The target is a DUF4326 domain-containing protein from Cyanophyceae.

Target sequence: MIKVSNGYIVGWDAGHYIGRAGKGKKGSALANPFKLADTSNSEERDRVIAKYRRWLWQKIQEKDAAVMAELFYLKEQAIANELNLLCFCKQPTREVACHGDVIKSCLEWMIK

Starting nanobody, numbered sequentially along its chain: EVQLVESGGGLVQAGGSLRLSCVASGITVESSMIAWYRQPPGNERDWVATIFDGNTGYADSVKGRFTVSRDNAKNTLYLQMNSLEPEDTATYYCWDAFRGIWGQGTLVTVSS

Folding the sequences together gives this model.
């Protein structure tokens, strides 16, 4: 089982951080390089997530060593245990699209 | 049976160099994705470097100091570690990402 959760809600020790370096966190190779100007704008968010999906696919096609290593590491954790991908975006009261959803879909495809 | 055996660890003074080896059996390193991880005392395993299909990737903390390479004839990976710092003290593991298999590790201690 793979989940995408907000680290502020579930705790930053509850899973694998997938965000950018900063605020005492090591950056993930899977961090979203596309910034969202208005966090409440769902159309902008959907466009940013679409850019991220294309970017991740390009990294996989390039056989980027850091991205591929992290994806396979997470795949093995998801097979062995429940995997919790930690981001800043998810909210308990509403659905929020996140680059973690793209990573989750990719890992689920790799497991099949 | 797939097996990875690390060697070359030891005690070294800060600023020194060390080369680790990872000898594989039951797989061909050329056709696999092999990563180096390290586990500092009392901490989780951290990714260090990966080689995959001729591409290499490095953690930010080791870029410019560490070089991963392989010798296909000897079915062996190497990690050349230069300009070592006390923070590099850890047990170093090689990991076959495609099979999810770890070696037993080799200890590197960097004295100040």
């Amino acid at each position: 089982m793979i989940k995408v959760s907000n680290g502020y809600i579930v705790g930053w020790d509850a899973g694998h951080y997938i965000g950018r370096a900063g605020k005492g966190k090591k950056g993930s190779a899977l961090a979203n390089p596309f910034k969202l100007a208005d966090t409440s704008n769902s159309e902008e968010r959907d466009r940013v997530i679409a850019k991220y999906r294309r970017w991740l696919w390009q990294k996989i096609q390039e056989k980027d060593a850091a991205v591929m290593a992290e994806l396979f590491y997470l795949k093995e954790q998801a097979i062995a245990n429940e995997l919790n991908l930690l981001c800043f975006c998810k909210q308990p009261t509403r659905e929020v699209a996140c680059h973690g959803d793209v990573i989750k879909s990719c890992l689920e495809w790799m497991i099949k | 049976e797939v097996q990875l055996v690390e060697s070359g660890g030891g005690l070294v003074q800060a600023g020194g160099s060390l080369r680790l080896s990872c000898v594989a059996s039951g797989i061909t390193v050329e056709s696999s994705m092999i990563a180096w991880y390290r586990q500092p005392p009392g901490n989780e395993r951290d990714w260090v470097a990966t080689i995959f299909d001729g591409n290499t990737g490095y953690a930010d903390s080791v870029k410019g100091r560490f070089t991963v390479s392989r010798d296909n004839a000897k079915n062996t990976l190497y990690l050349q570690m230069n300009s070592l710092e006390p923070e590099d003290t850890a047990t170093y593991y090689c990991w076959d990402a495609f099979r999810g298999i770890w070696g037993q590790g080799t200890l590197v201690t960097v004295s100040s």

All structures and outcomes described here were predicted by computation, and none was measured in an experiment.

The first candidate changed the nanobody by Met33Leu/Thr50Ser and ranked better than the start. In CDR1, Leu33 kept methionine's hydrophobic contacts with the target's Met68, Ala69 and Phe72. In CDR2, Thr50 had rested against target Ala65 and Ala69, whereas Ser50 gave up Ala69 and added a hydrogen bond to the backbone of Ala65. The binder's Phe52 also reached Ala65. The smaller serine may have fitted more closely against this helix, although either change could have supplied the gain. The pair became the current lead.

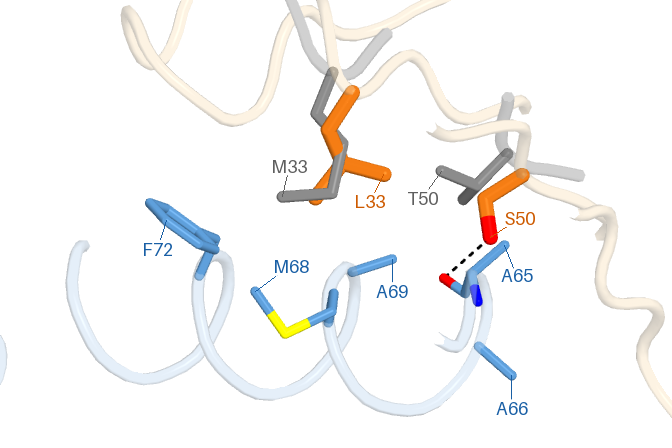
Met33Leu/Thr50Ser beside target Ala65, Met68, Ala69 and Phe72, with old side chains in gray, new ones in orange and target residues in blue. Here and below, any dashes link polar atoms that lie close in one sampled model; the discussion ignores those that don't recur across predictions.

Leu33Ile/Gly57Pro ranked far worse than the current lead. The complex could not be modelled reliably, so the new contacts were unknown. Isoleucine branches closer to the backbone than leucine and may have fitted poorly against the target's Met68, Ala69 and Phe72. Gly57 had only grazed target Ala65 and Ala66, but replacing the most flexible residue with the most constrained could have distorted CDR2.

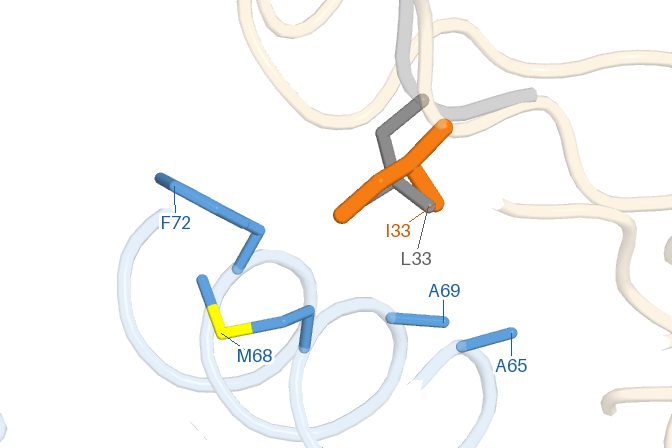
Leu33Ile, shown with target Ala65, Met68, Ala69 and Phe72.

With Asn55Ser/Phe98Asp, computed binding fell sharply, and no dependable arrangement of the two proteins emerged. Asn55 in CDR2 had hydrogen-bonded to the backbone of target Glu62 and Lys63, which a shorter serine might not reach. Phe98 in CDR3 had lain against target Phe72, and aspartate would bring a charge to that aromatic contact. Either loss could have been responsible.

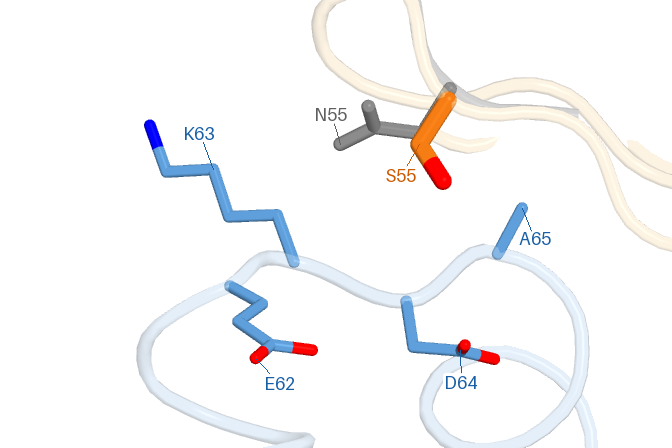
Asn55Ser overlaid on the current lead's pose, near target Glu62, Lys63, Asp64 and Ala65.

Thr56Phe/Trp95Gly was predicted to be severely damaging, and the nanobody's position on the target became uncertain. Trp95 in CDR3 had covered the target's Phe72 and Tyr73, so glycine removed a broad aromatic surface. Thr56 in CDR2 had merely brushed target Ala65. The missing tryptophan was the more obvious explanation, but it was not tested separately.

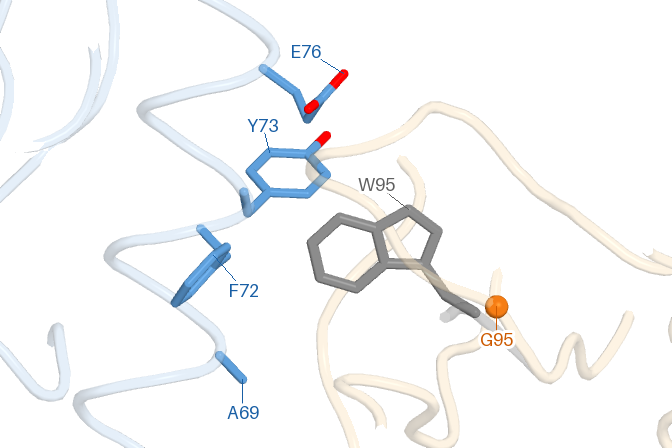
Trp95Gly superimposed on the current lead's pose, with target Ala69, Phe72, Tyr73 and Glu76.

Thr56Asn on its own ranked far worse and also gave no trustworthy complex. Threonine's faint contact with target Ala65 did not explain so large an effect; perhaps it helped maintain the shape of CDR2. This sensitivity meant that the previous candidate's result could not safely be blamed on Trp95Gly alone.

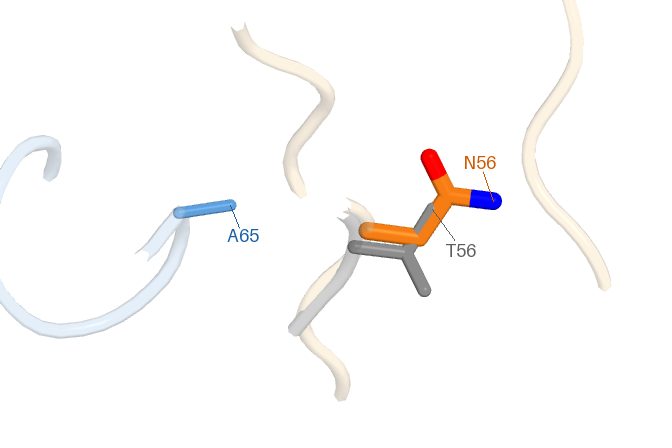
Thr56Asn next to target Ala65.

The modelled interaction became much weaker with Leu33Tyr/Asp53Pro, for which the binding geometry was unresolved. Asp53 in CDR2 had lain against target Lys63 and formed a salt bridge with it. Proline cannot make that charge pair and also restricts the backbone. Tyrosine, meanwhile, may have been too bulky or too polar for leucine's place beside target Met68, Ala69 and Phe72.

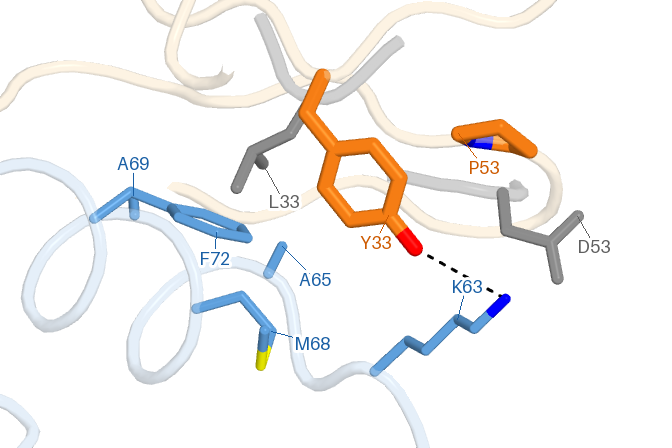
Leu33Tyr/Asp53Pro with target Lys63, Ala65, Met68, Ala69 and Phe72.

Phe98Tyr/Gly100Ser, both in CDR3, was predicted to be advantageous. Tyr98 preserved the aromatic contact with target Phe72, and no new partner appeared for its hydroxyl. Gly100 had hardly reached target Glu76, while Ser100 settled against it. A small polar side chain plausibly suited this acidic neighbour, though the two contributions could not be separated. Both changes joined Leu33 and Ser50 in the current lead.

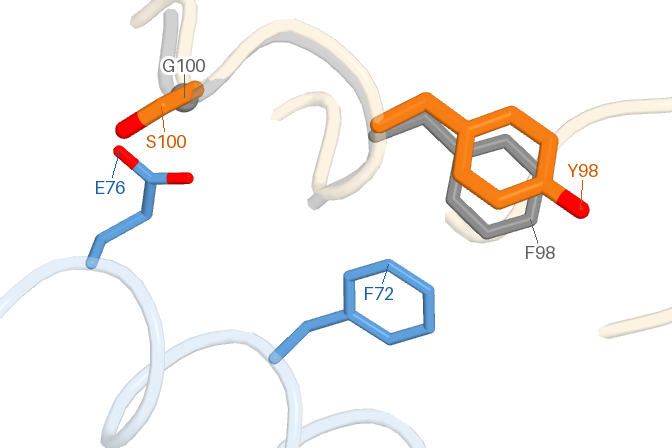
Phe98Tyr/Gly100Ser beside target Phe72 and Glu76.

Computed binding went up with Phe52Leu. The CDR2 phenylalanine had touched the target's Lys63, Ala65 and Met68, and leucine retained Lys63 and Met68. Elsewhere, the binder's Leu33 lost target Ala69, but Trp95 moved against target Glu76, and both Trp95 and Ser100 formed hydrogen bonds to that glutamate. A smaller hydrophobic residue may have let the nanobody shift into a position that served CDR3 better. Leu52 was carried forward into the current lead.

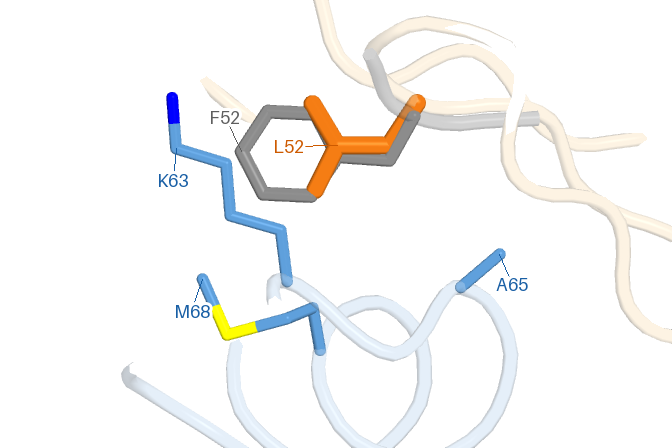
Phe52Leu among target Lys63, Ala65 and Met68.

Ser50Tyr/Ser100Thr ranked much worse, and its complex was too uncertain to interpret. Ser50 had sat against target Ala65, hydrogen-bonded to its backbone, where a tyrosine ring probably had little room. Threonine could in principle have kept Ser100's hydrogen bond to target Glu76, making crowding at position 50 the likelier, though unproven, cause.

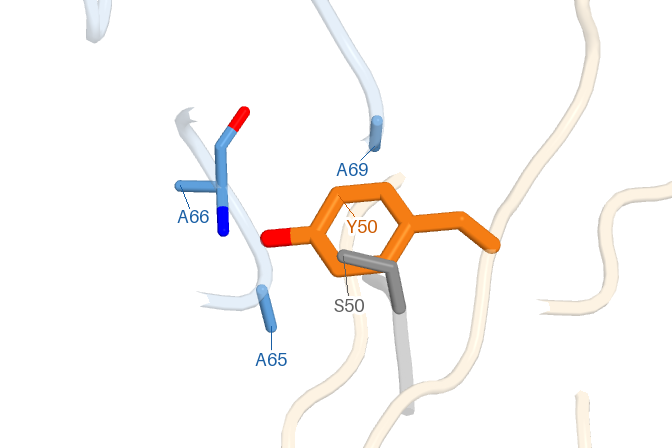
Ser50Tyr facing target Ala65, Ala66 and Ala69.

The modelled interaction got weaker with Leu33Phe/Tyr98Phe. Phe33 kept leucine's contacts with target Met68 and Phe72 and added Ala69, while Phe98 stayed against Phe72 as tyrosine had. The binder's framework residue Trp47 also gained Ala69, but Ser50 lost its close fit against target Ala65. The larger ring at position 33 may have nudged the nanobody away from that fit, or the tyrosine hydroxyl may have mattered in a way the contacts did not show.

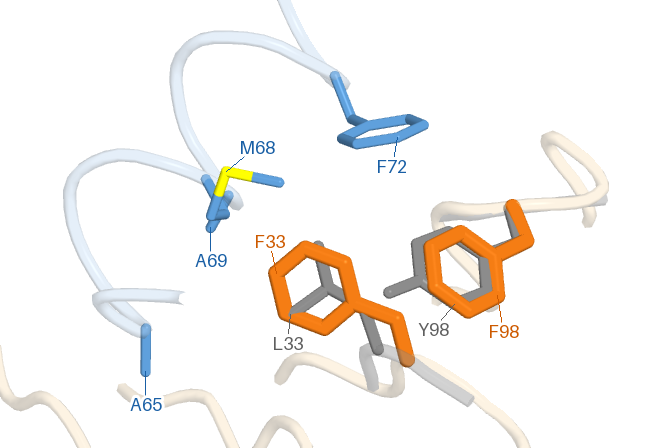
Leu33Phe/Tyr98Phe with target Ala65, Met68, Ala69 and Phe72.

Ser50Gly/Ser100Asn was predicted to be highly damaging. Gly50 lost serine's hydrogen bond and scarcely met target Ala65, although Asn100 still hydrogen-bonded to target Glu76 and also leaned against it. The binder's Leu33 and Trp47 gained target Ala69, and Leu52 gained Ala65. However, Leu33 left target Phe72, and Trp95 lost both its hydrogen bond and its close contact with Glu76. The new contacts with alanines apparently did not make up for these losses.

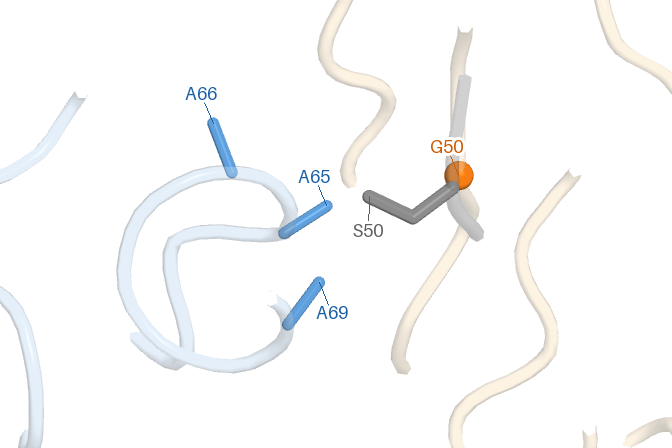
Ser50Gly near target Ala65, Ala66 and Ala69.

Computed binding also dropped steeply for Ser50Gly/Ser100Phe. Gly50 again made only a marginal contact with target Ala65. Phe100 exchanged serine's hydrogen bond for contacts with the target's Lys75, Glu76 and Ile79. The binder's Leu33 and Trp47 gained target Ala69, but Leu33 lost Phe72 and Trp95 fitted less closely against Glu76. Similar shifts with two very different residues at position 100 pointed to the shared glycine, although it was never tried alone.

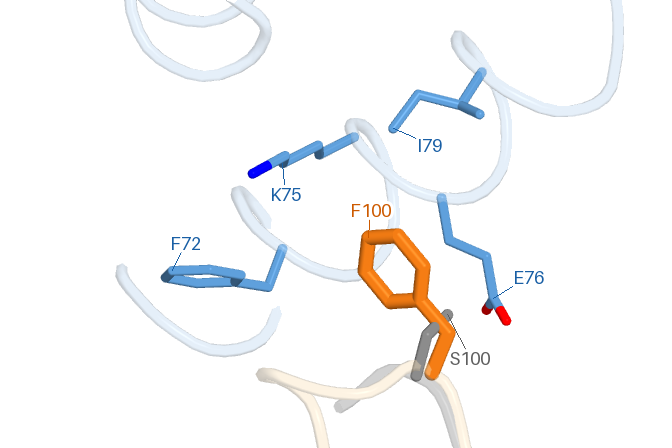
Ser100Phe with target Phe72, Lys75, Glu76 and Ile79.

Ser50Thr/Tyr98Phe, which restored two starting residues, ranked worse. Thr50 touched target Ala65 and Ala69 but lacked serine's hydrogen bond to the backbone, and Phe98 remained against target Phe72. Once more the binder's Leu33 lost Phe72, while it and Trp47 gained Ala69. Both threonine and glycine had now accompanied this rearrangement, suggesting that serine's hydrogen bond helped set the nanobody's position. The change at 98 may also have contributed.

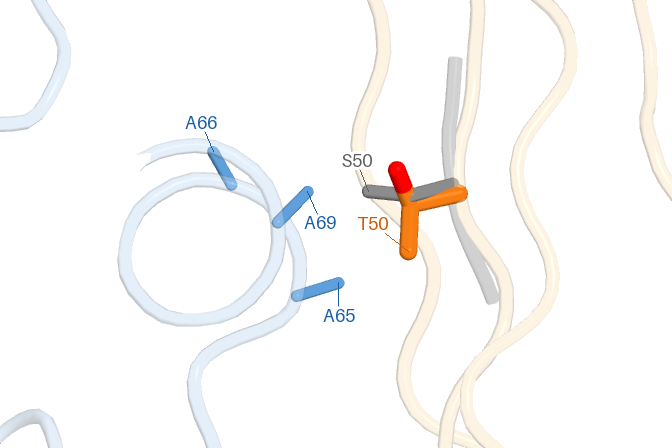
Ser50Thr alongside target Ala65, Ala66 and Ala69.

Leu52Asp made the modelled interaction far weaker. Leucine had nestled against target Lys63 and Met68, whereas aspartate lost Met68 and only skimmed Lys63. The binder's Asp53 also lost its salt bridge to that lysine, Ser50 loosened against target Ala65, and Leu33 left target Phe72. Although an acid beside a lysine might look attractive, this position seemed to need a nonpolar group against the methionine and the hydrocarbon stem of the lysine.

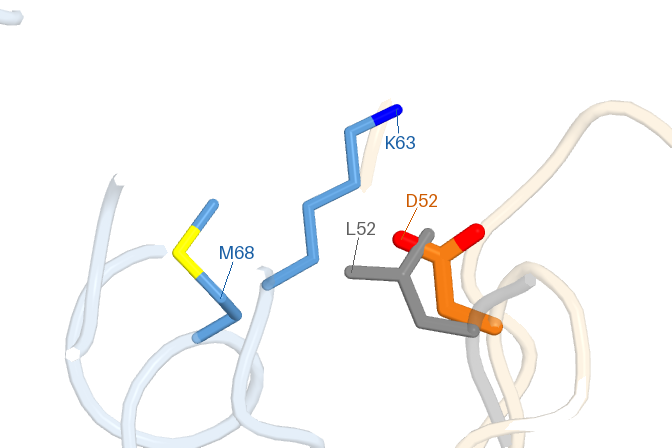
Leu52Asp beside target Lys63 and Met68.

Ser50Asn/Ser100Arg ranked far below the current lead, with no credible placement on the target. Both serines had made hydrogen bonds, Ser50 to the backbone of target Ala65 and Ser100 to target Glu76. Asparagine may have been too large for the first site. Arginine offered a charge complementary to the glutamate, but its length may have been hard to accommodate.

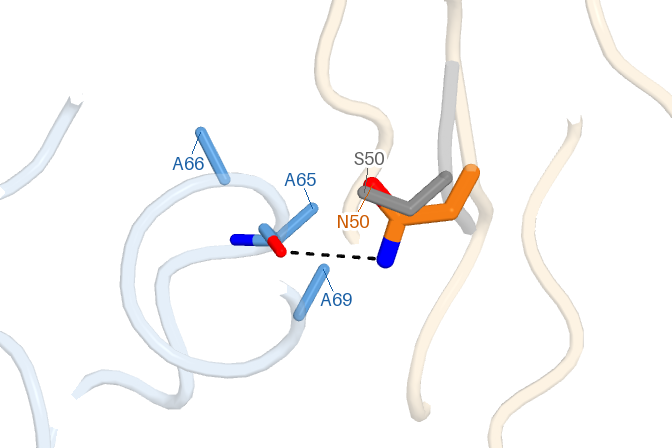
Ser50Asn with target Ala65, Ala66 and Ala69.

For Leu33Met/Leu52Asn, computed binding went down substantially. Met33 kept target Met68 and Phe72 and added Ala69. Asn52 traded leucine's contacts with target Lys63 and Met68 for a hydrogen bond to the Lys63 backbone, and the binder's Ser50 no longer fitted closely against target Ala65. The result echoed Leu52Asp, suggesting that a polar group was a poor substitute for hydrophobic contact here, although the methionine could have shared the blame.

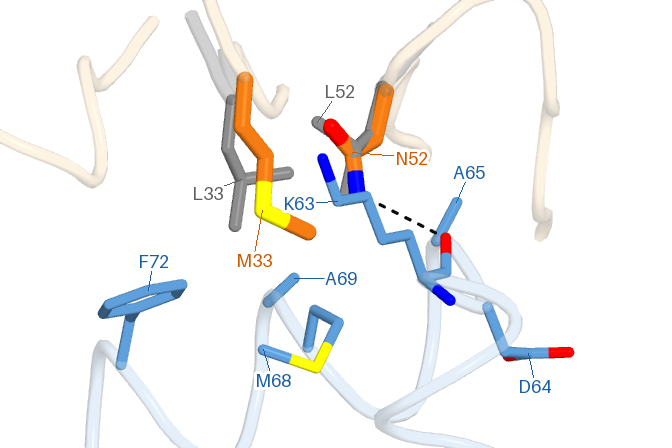
Leu33Met/Leu52Asn with target Lys63, Asp64, Ala65, Met68, Ala69 and Phe72.

The best design overall was the lead established by Phe52Leu, carrying Met33Leu/Thr50Ser/Phe52Leu/Phe98Tyr/Gly100Ser. It ranked far better than the start, and its interface was predicted with confidence.

Final sequence: EVQLVESGGGLVQAGGSLRLSCVASGITVESSLIAWYRQPPGNERDWVASILDGNTGYADSVKGRFTVSRDNAKNTLYLQMNSLEPEDTATYYCWDAYRSIWGQGTLVTVSS

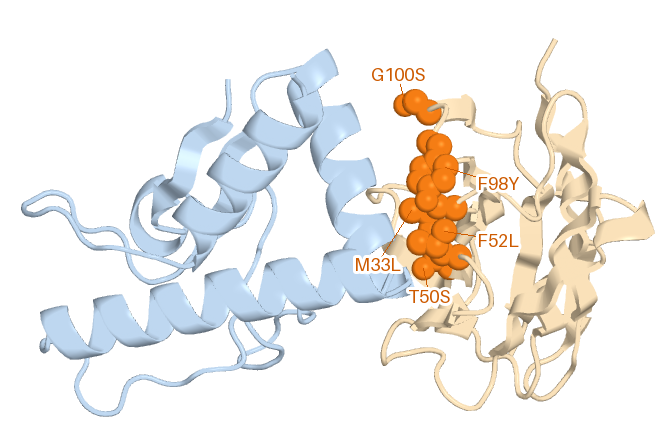
The whole final complex, with the target in pale blue, the nanobody in pale orange and side chains that differ from the start as orange spheres.

The predictions favored a binder that covered the target's helical patch of Met68, Phe72 and Tyr73 with hydrophobic side chains. Leu33 met Met68 and Phe72, while aromatic Trp95 and Tyr98, together with Ala97, surrounded Phe72. Trp95 also shared Tyr73 with the framework's Tyr37 and Trp102. Position 52 was best served by leucine against target Lys63 and Met68, ahead of the larger phenylalanine and the polar alternatives.

Around that patch, the favored design made well-placed polar contacts. A small serine at 50 hydrogen-bonded to the backbone of target Ala65, and Ser100, Trp95 and Trp102 hydrogen-bonded to target Glu76. Asp53 paired with target Lys63, and Asn55 reached the backbone of Glu62 and Lys63. In the framework, Asp46 formed a salt bridge with target Lys26 and Trp47 rested on target Ala66, though no framework position was varied.

The predictions argued most directly against aspartate at binder position 52 and asparagine at 56, each tested alone. Paired changes also cautioned against replacing either Ser50 or Ser100, putting isoleucine or aromatic rings at 33, introducing proline into CDR2, and removing the rings at 95 or 98. Added contact with target Ala69 repeatedly accompanied a worse ranking, so the predictions favored preserving the fit at target Ala65, Met68, Phe72 and Glu76 over simply touching more of the surface.